The surface this nanobody covers is a β-strand, the loop leading into it and a neighboring helix, on a sugar phosphate isomerase/epimerase family protein from Actinomycetes. The effects on binding described here are predictions from evaluating computer-built interfaces, and neither structures nor outcomes have been measured.

Target sequence: TIVESPEELDRLMALTRIGFCPDTAHLAAGGGDPAALIRRYPDRVRHVHLKDLRRDPLEFLPLGVGQIDFADVRDALVESGYDGWLVVELDSYDGDPRDAAAHSKTFLDRLLATSGAADIRHHPGESR

Starting nanobody: QVQLVESGGGLVQAGDSLRLSCAASGRTSSILAMAWFRQAPGKEREFVAAIGWRRGTPYYADSVRGRFTISKDNAKNTVNLRMNSLKSEDTAIYYCAAFEGKLLILVVSGAFADYWGQGTQVTVSS

Predicted complex (target, then binder):
């Protein structure tokens, strides 16, 4: 189920005990703050889809190209003890999927490297 | 160093079931999750299913949801993929992958996988 606004999400979470699968760009497009919502419901996050966006005009973008504060999202996930999946799907990208995947990997490697608490982004294949 | 060994592939008819297994050996204490990817001839490798090691949380590609089940055997560092209602489009080499680190990150192309098996062939004839 896709939830379009923070008010709709709050109503759903108050009325049910369901988990939710936030998509960072769709939450932001609906006026929500993805990191704040993760902190608000830390035990109910099942999967997180990472996607970026820009406004004016609204456009979904590869990670790190848009306006979402992914450092805050990372911090919220670490603070909540989240141990589920962070999923990057590139199906809404108009460019070459290989370039988008490489860009997203580079962005995530850098993001994880800047967190003292999440300093485990070592890729053994590069060392050998 | 981690080694991954797949087994259970074969030739079957559409509608049949198969079970794939992937055994992890070596320095497995840092494994956070394991997954299955597949690659059909002439196509890019695609994600099939993944399972987190601590909580057993599964994640499935839409194309297999409801037909395939991923599970783990905690005692043996083994991940299984039960594949029901097989279709010809499921024909592929199936690869086991393992992920290390603190956060489970899935780029559906497999870019963050740290270890790969050699693959096992699944062929579904109509």
């Amino acid at each position: 189920t896709i939830v379009e606004s923070p008010e709709e999400l709050d109503r759903l979470m108050a009325l049910t005990r369901i988990g939710f699968c936030p998509d960072t760009a769709h939450l932001a497009a609906g006026g929500g703050d993805p990191a704040a919502l993760i902190r608000r419901y830390p035990d109910r996050v099942r999967h997180v889809h990472l996607k970026d966006l820009r406004r004016d005009p609204l456009e979904f973008l590869p990670l790190g190209v848009g306006q979402i504060d992914f450092a805050d999202v990372r911090d919220a996930l670490v603070e909540s003890g989240y141990d589920g999946w962070l999923v990057v799907e590139l199906d809404s990208y108009d460019g070459d999927p290989r370039d988008a995947a490489a860009h997203s990997k580079t962005f995530l490697d850098r993001l994880l490297a800047t967190s003292g608490a999440a300093d485990i982004r070592h890729h053994p294949g590069e060392s050998r | 160093q981690v080694q991954l060994v797949e087994s259970g592939g074969g030739l079957v008819q559409a509608g049949d079931s198969l079970r794939l297994s992937c055994a992890a050996s070596g320095r497995t204490s840092s494994i956070l999750a394991m997954a299955w990817f597949r690659q059909a001839p002439g196509k890019e490798r695609e994600f099939v299913a993944a399972i987190g090691w601590r909580r057993g949380t599964p994640y499935y590609a839409d194309s297999v949801r409801g037909r395939f089940t991923i599970s783990k055997d905690n005692a043996k560092n083994t991940v299984n993929l039960r594949m029901n209602s097989l279709k010809s489009e499921d024909t592929a080499i199936y690869y086991c992958a393992a992920f290390e680190g603190k956060l489970l990150i899935l780029v559906v192309s497999g870019a963050f996988a740290d270890y790969w098996g050699q693959g096992t062939q699944v062929t579904v004839s109509s």

Numbering runs sequentially along each chain, with no antibody scheme. In the starting model, the binder's CDR3 lies along the target's strand, making backbone hydrogen bonds to Leu86 and Val88, while all three CDRs meet the target's Trp85. Each step makes one mutation in the best design so far and is compared with that design.

We begin with D114L in CDR3, which is predicted to leave binding about the same. The aspartate has no stable contact, whereas leucine rests against the target's His122 and His123. These lie near the end of the chain, where contacts may be worth little. Aspartate stays.

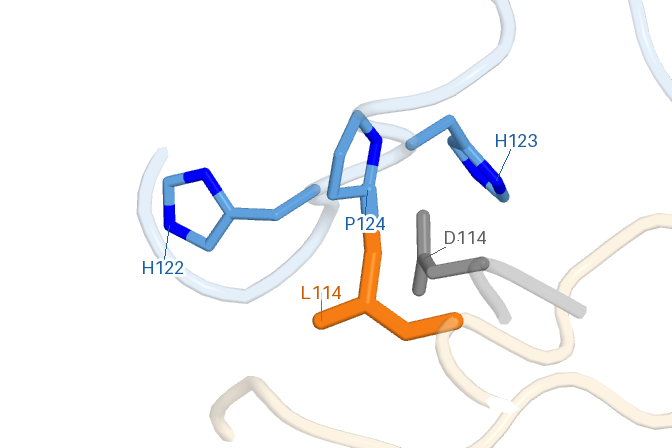
D114L near the target's His122, His123 and Pro124, with the old side chain in gray, the new one in orange and target residues in blue. Here and below, any dashes link polar atoms that lie close in one sampled model; the discussion ignores those that don't recur across predictions.

L106K, also in CDR3, is predicted to weaken binding. The leucine lies against the target's Trp85 and Val87, and its backbone hydrogen-bonds to Leu86 and Val88. The lysine variant cannot be placed reliably, so its contacts are unknown, but a charge probably suits this nonpolar spot poorly. Leucine is kept.

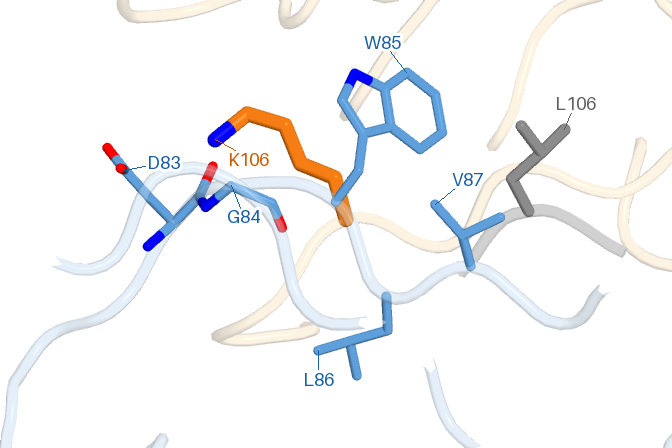
L106K laid onto the earlier design's pose, with target residues Asp83 through Val87.

In CDR2, A50I is disfavored by the calculation. The alanine's methyl group touches the target's Trp85, and with isoleucine the model settles on no dependable arrangement. Both residues are hydrophobic, so the likely difficulty is size: a branched side chain may not fit beside the ring. Alanine remains.

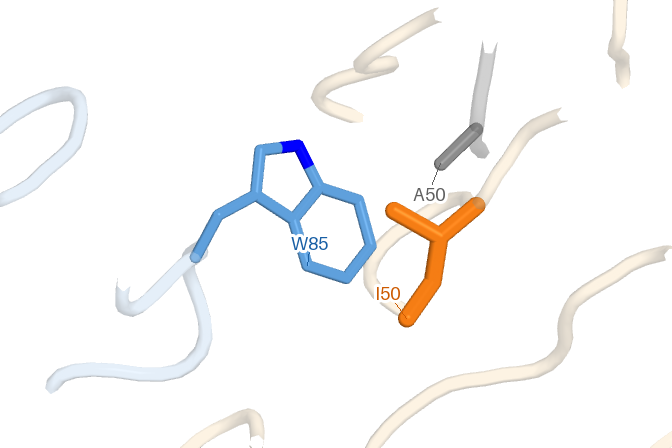
A50I beside the target's Trp85.

The CDR3 mutation S109K is predicted to strengthen binding. Serine only grazes the target's Ala101, while the longer lysine lies against Pro97. The whole binder also shifts: its framework Glu44 reaches the target's Arg98, and its Thr57 and Leu103 gain contacts with the target's Trp85 and Leu112, respectively. Its Phe99, Ala111 and Phe112 give up some packing. The benefit may owe as much to this reseating as to the lysine itself. This variant becomes the best design so far.

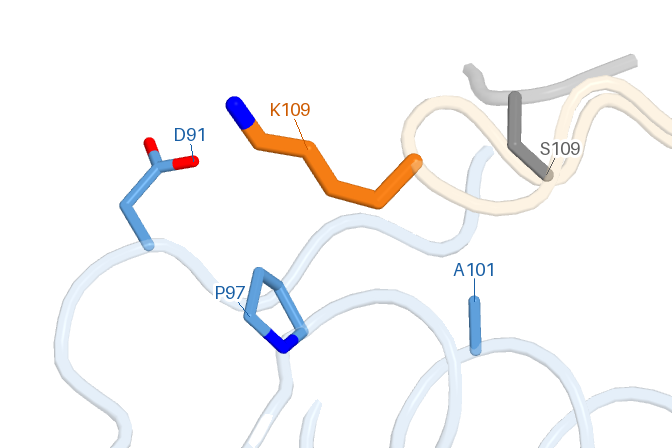
S109K with the target's Asp91, Pro97 and Ala101.

Y59E in CDR2 is predicted to impair binding. The tyrosine covers the target's His47, Trp85 and Val87 and hydrogen-bonds to His49. Glutamate still touches Trp85 and finds a hydrogen bond to His47, but loses the rest, and the binder's Lys109 leaves the target's Pro97. A polar contact apparently cannot replace a broad ring here, and tyrosine is retained.

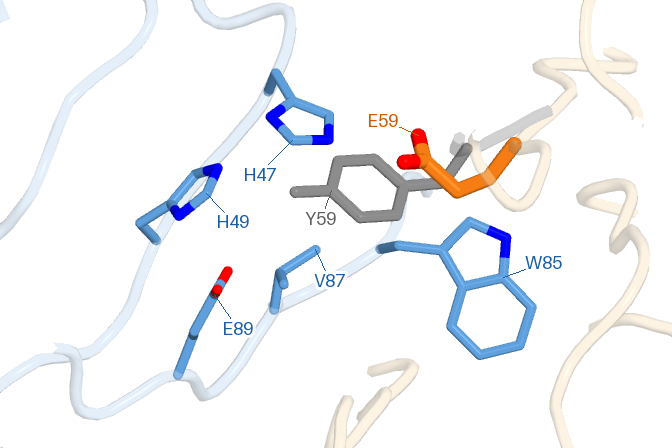
Y59E with the target's His47, His49, Trp85, Val87 and Glu89.

Back in CDR3, L106S is predicted to be severely damaging. Leucine sits against the target's Trp85 in the middle of the paired strand, and the serine variant has no reliable placement. Serine and lysine could both make the same backbone bonds in principle, which suggests that the pairing needs a hydrophobic side chain to support it. Leucine stays.

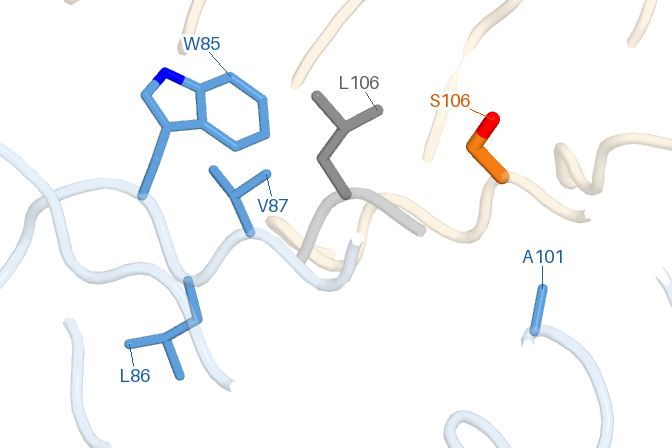
L106S laid onto the earlier design's pose, with the target's Trp85, Leu86, Val87 and Ala101.

The calculation strongly disfavors F112A. This CDR3 phenylalanine lies on the target's helix at Ala101, Ala102 and Lys105, where small side chains leave room for a ring. Without it, the model cannot position the binder with confidence. The ring probably anchors this side of the loop, and it is kept.

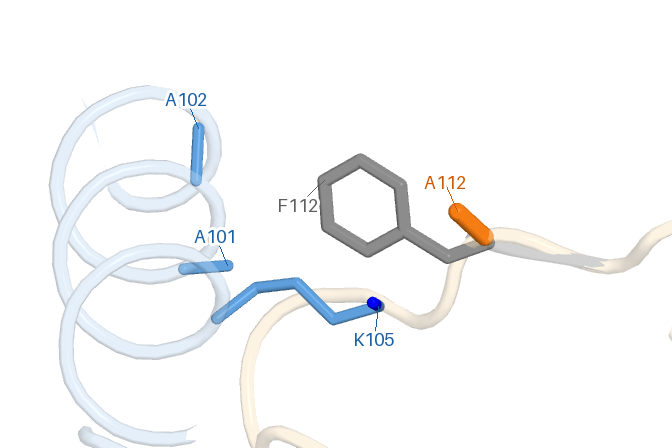
F112A laid onto the earlier design's pose, with the target's Ala101, Ala102 and Lys105.

T57N in CDR2 is predicted to be advantageous. Threonine touches the target's Trp85 and shares a backbone hydrogen bond with it. Asparagine keeps the bond, gives up the packing and adds a hydrogen bond to the backbone of the target's Asp83. That may explain the gain, although the new bond does not persist in every later model. Asn57 joins Lys109 in the best design so far.

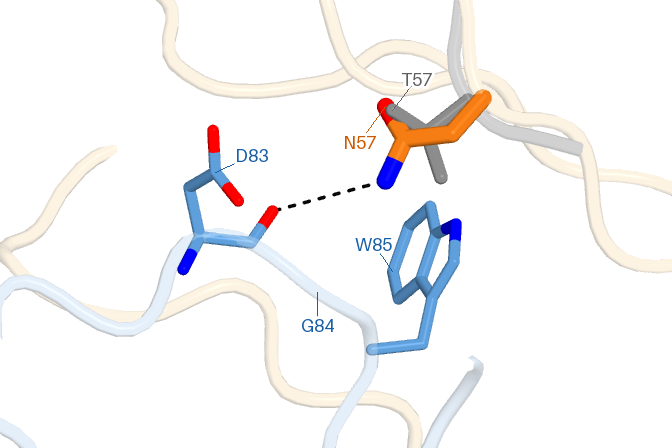
T57N with the target's Asp83, Gly84 and Trp85.

With L104S in CDR3, binding is predicted to weaken sharply. Leucine covers the target's Gly84 and Trp85. Serine still touches Trp85 and keeps the backbone bond to Leu86, but no longer reaches Gly84, and the binder's Glu44 loses its salt bridge to the target's Arg98. Leucine's nonpolar bulk seems to matter even when the backbone stays paired, so it remains.

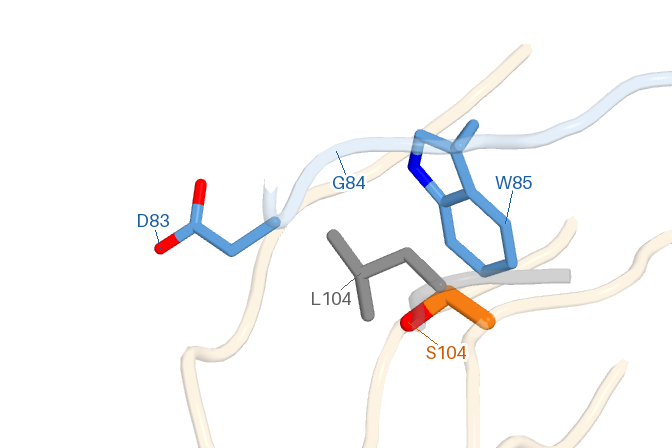
L104S with the target's Asp83, Gly84 and Trp85.

R54K in CDR2 is predicted to be tolerated, with no clear gain or loss. In the current model the arginine forms a salt bridge with the target's Asp83, while lysine has no lasting partner. The bridge may be dispensable because the binder's Arg55 engages the same aspartate. The mutation is not adopted.

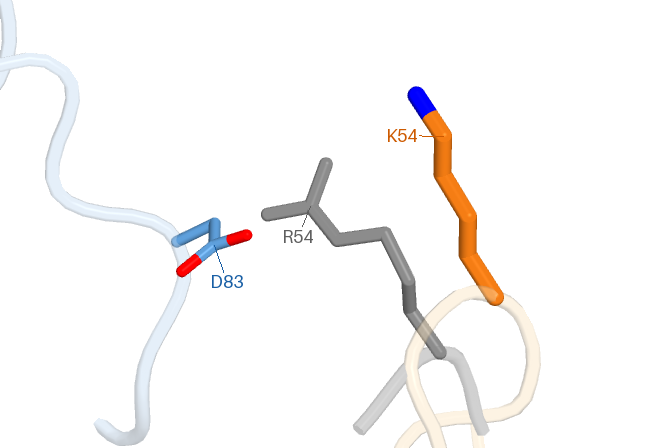
R54K near the target's Asp83.

G101K in CDR3 is predicted to impair binding. Neither residue holds a contact with the target, so direct contacts do not explain the result. Nearby, the binder's Ile105 trades the target's Leu86 for Leu108. Glycine may allow a loop shape that lysine makes harder to reach, and it stays.

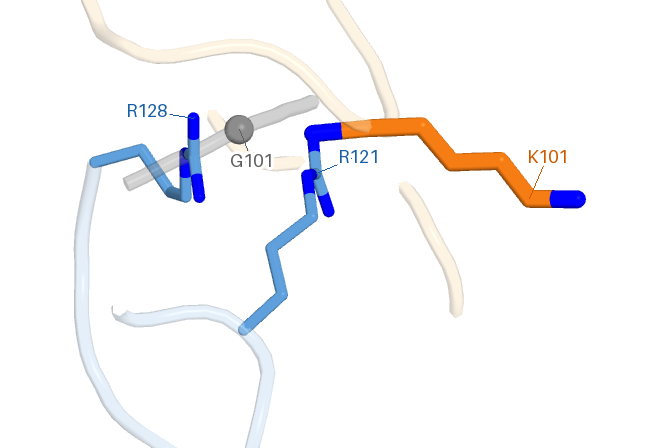
G101K with the target's Arg121 and Arg128.

Next door, K102N makes little difference to predicted binding. Lysine has no consistent contact at this stage. Asparagine touches the target's Arg121, and the binder's Leu103 reaches the target's Leu112 and Ile120. As with D114L, extra contacts toward the target's chain end bring no evident benefit. Lysine is kept.

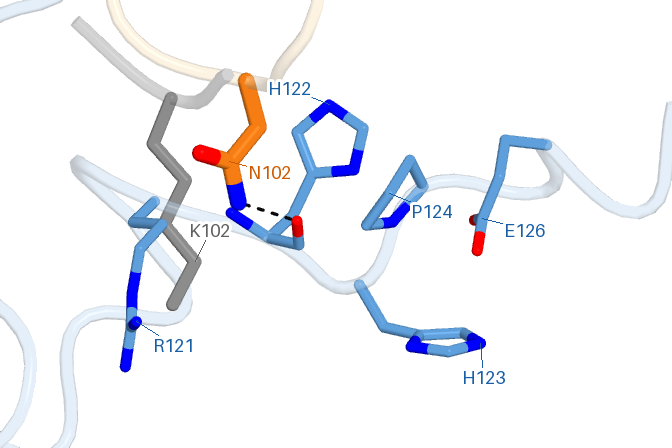
K102N with the target's Arg121, His122, His123, Pro124 and Glu126.

The CDR2 mutation R55H is disfavored by the calculation. Arginine both lies against the target's Asp83 and forms a salt bridge with it, whereas the shorter, mostly neutral histidine offers only a hydrogen bond. Reach and charge appear to count here, so Arg55 remains.

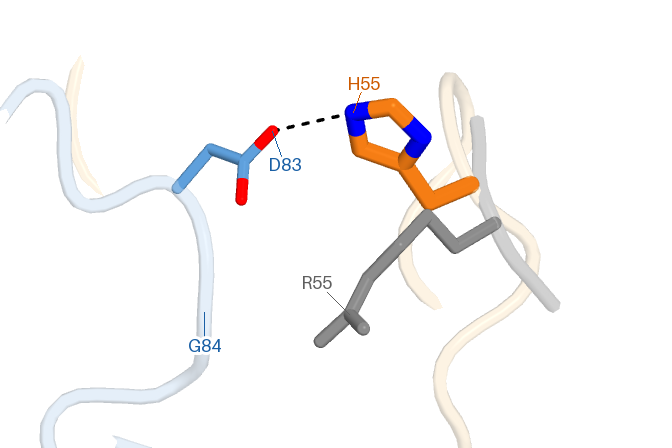
R55H with the target's Asp83 and Gly84.

L104V is predicted to weaken binding greatly. Valine still touches the target's Trp85, but loses both the Gly84 contact and the backbone bond to Leu86, and the binder shifts. Being hydrophobic is evidently not enough. Valine and serine both fall short of Gly84, which points to leucine's length as the useful feature. Leucine stays.

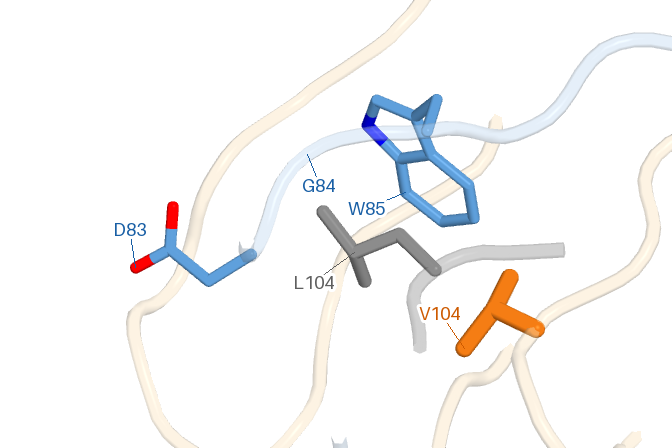
L104V with the target's Asp83, Gly84 and Trp85.

V107Y in CDR3 is predicted to improve binding. Valine touches the target's Val88 and Ala101. Tyrosine keeps Val88 and exchanges Ala101 for Ser104, Lys105 and Leu108 along the helix, while the binder's Leu103, Ile105 and Phe112 also gain helix contacts. The larger ring probably fills the space between strand and helix more completely. It is added to the best design so far.

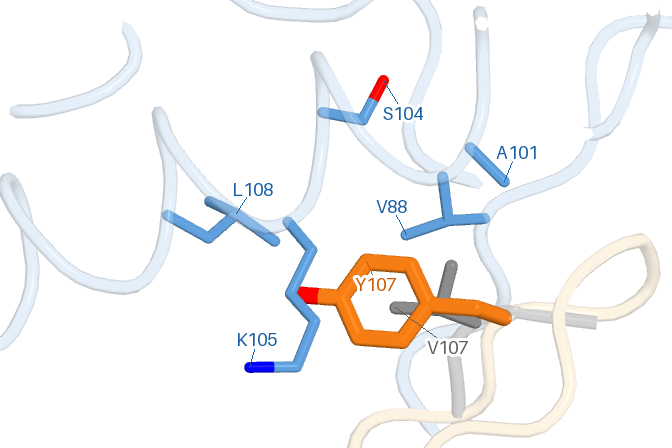
V107Y with the target's Val88, Ala101, Ser104, Lys105 and Leu108.

The neighboring mutation V108P is predicted to be highly damaging. Valine makes a backbone hydrogen bond with the target's Val88 and touches Glu89. Proline loses both and meets Pro97 instead, as the binder moves and sheds several helix contacts. Lacking an amide hydrogen and restricting the backbone, proline probably breaks the strand pairing. Valine is retained.

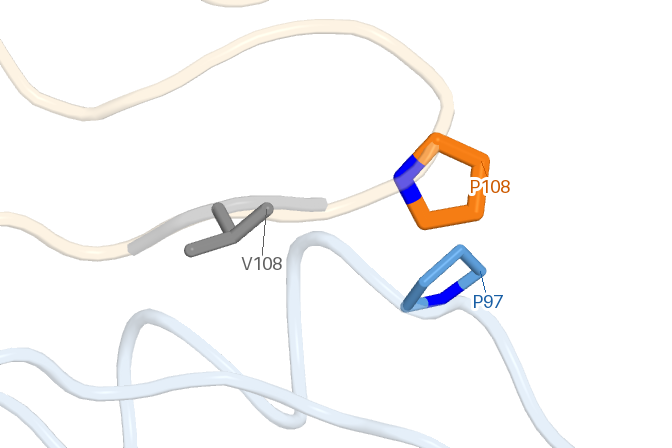
V108P near the target's Pro97, with the old binder laid onto the new pose.

The best design overall carries S109K, T57N and V107Y. It is predicted to bind much more strongly than the starting nanobody, and its interface is modelled with confidence.

Final nanobody: QVQLVESGGGLVQAGDSLRLSCAASGRTSSILAMAWFRQAPGKEREFVAAIGWRRGNPYYADSVRGRFTISKDNAKNTVNLRMNSLKSEDTAIYYCAAFEGKLLILYVKGAFADYWGQGTQVTVSS

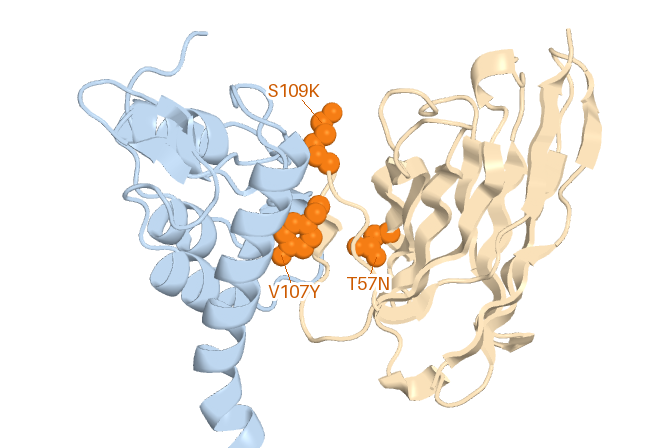
The whole final complex, with the target in pale blue, the binder in pale orange and side chains that differ from the start as orange spheres.

What this target wants, according to the predictions, is a CDR3 that pairs with its strand at Leu86 and Val88, through the backbone of binder positions 104, 106 and 108. Around the target's Trp85, the calculation favors leucine at binder positions 104 and 106, a small residue at 50 and an aromatic ring at 59. Against the helix it favors large aromatics at 107 and 112, with lysine at 109 reaching the target's Pro97. Near the target's Asp83, it prefers arginine at binder position 55 and asparagine at 57.

The predictions argue against proline in the paired strand, shortened or charged replacements for the hydrophobic anchors, added bulk at binder position 50 and lysine in place of the binder's Gly101. Binder positions 54, 102 and 114 accept the substitutions tried, but offer no predicted gain from them.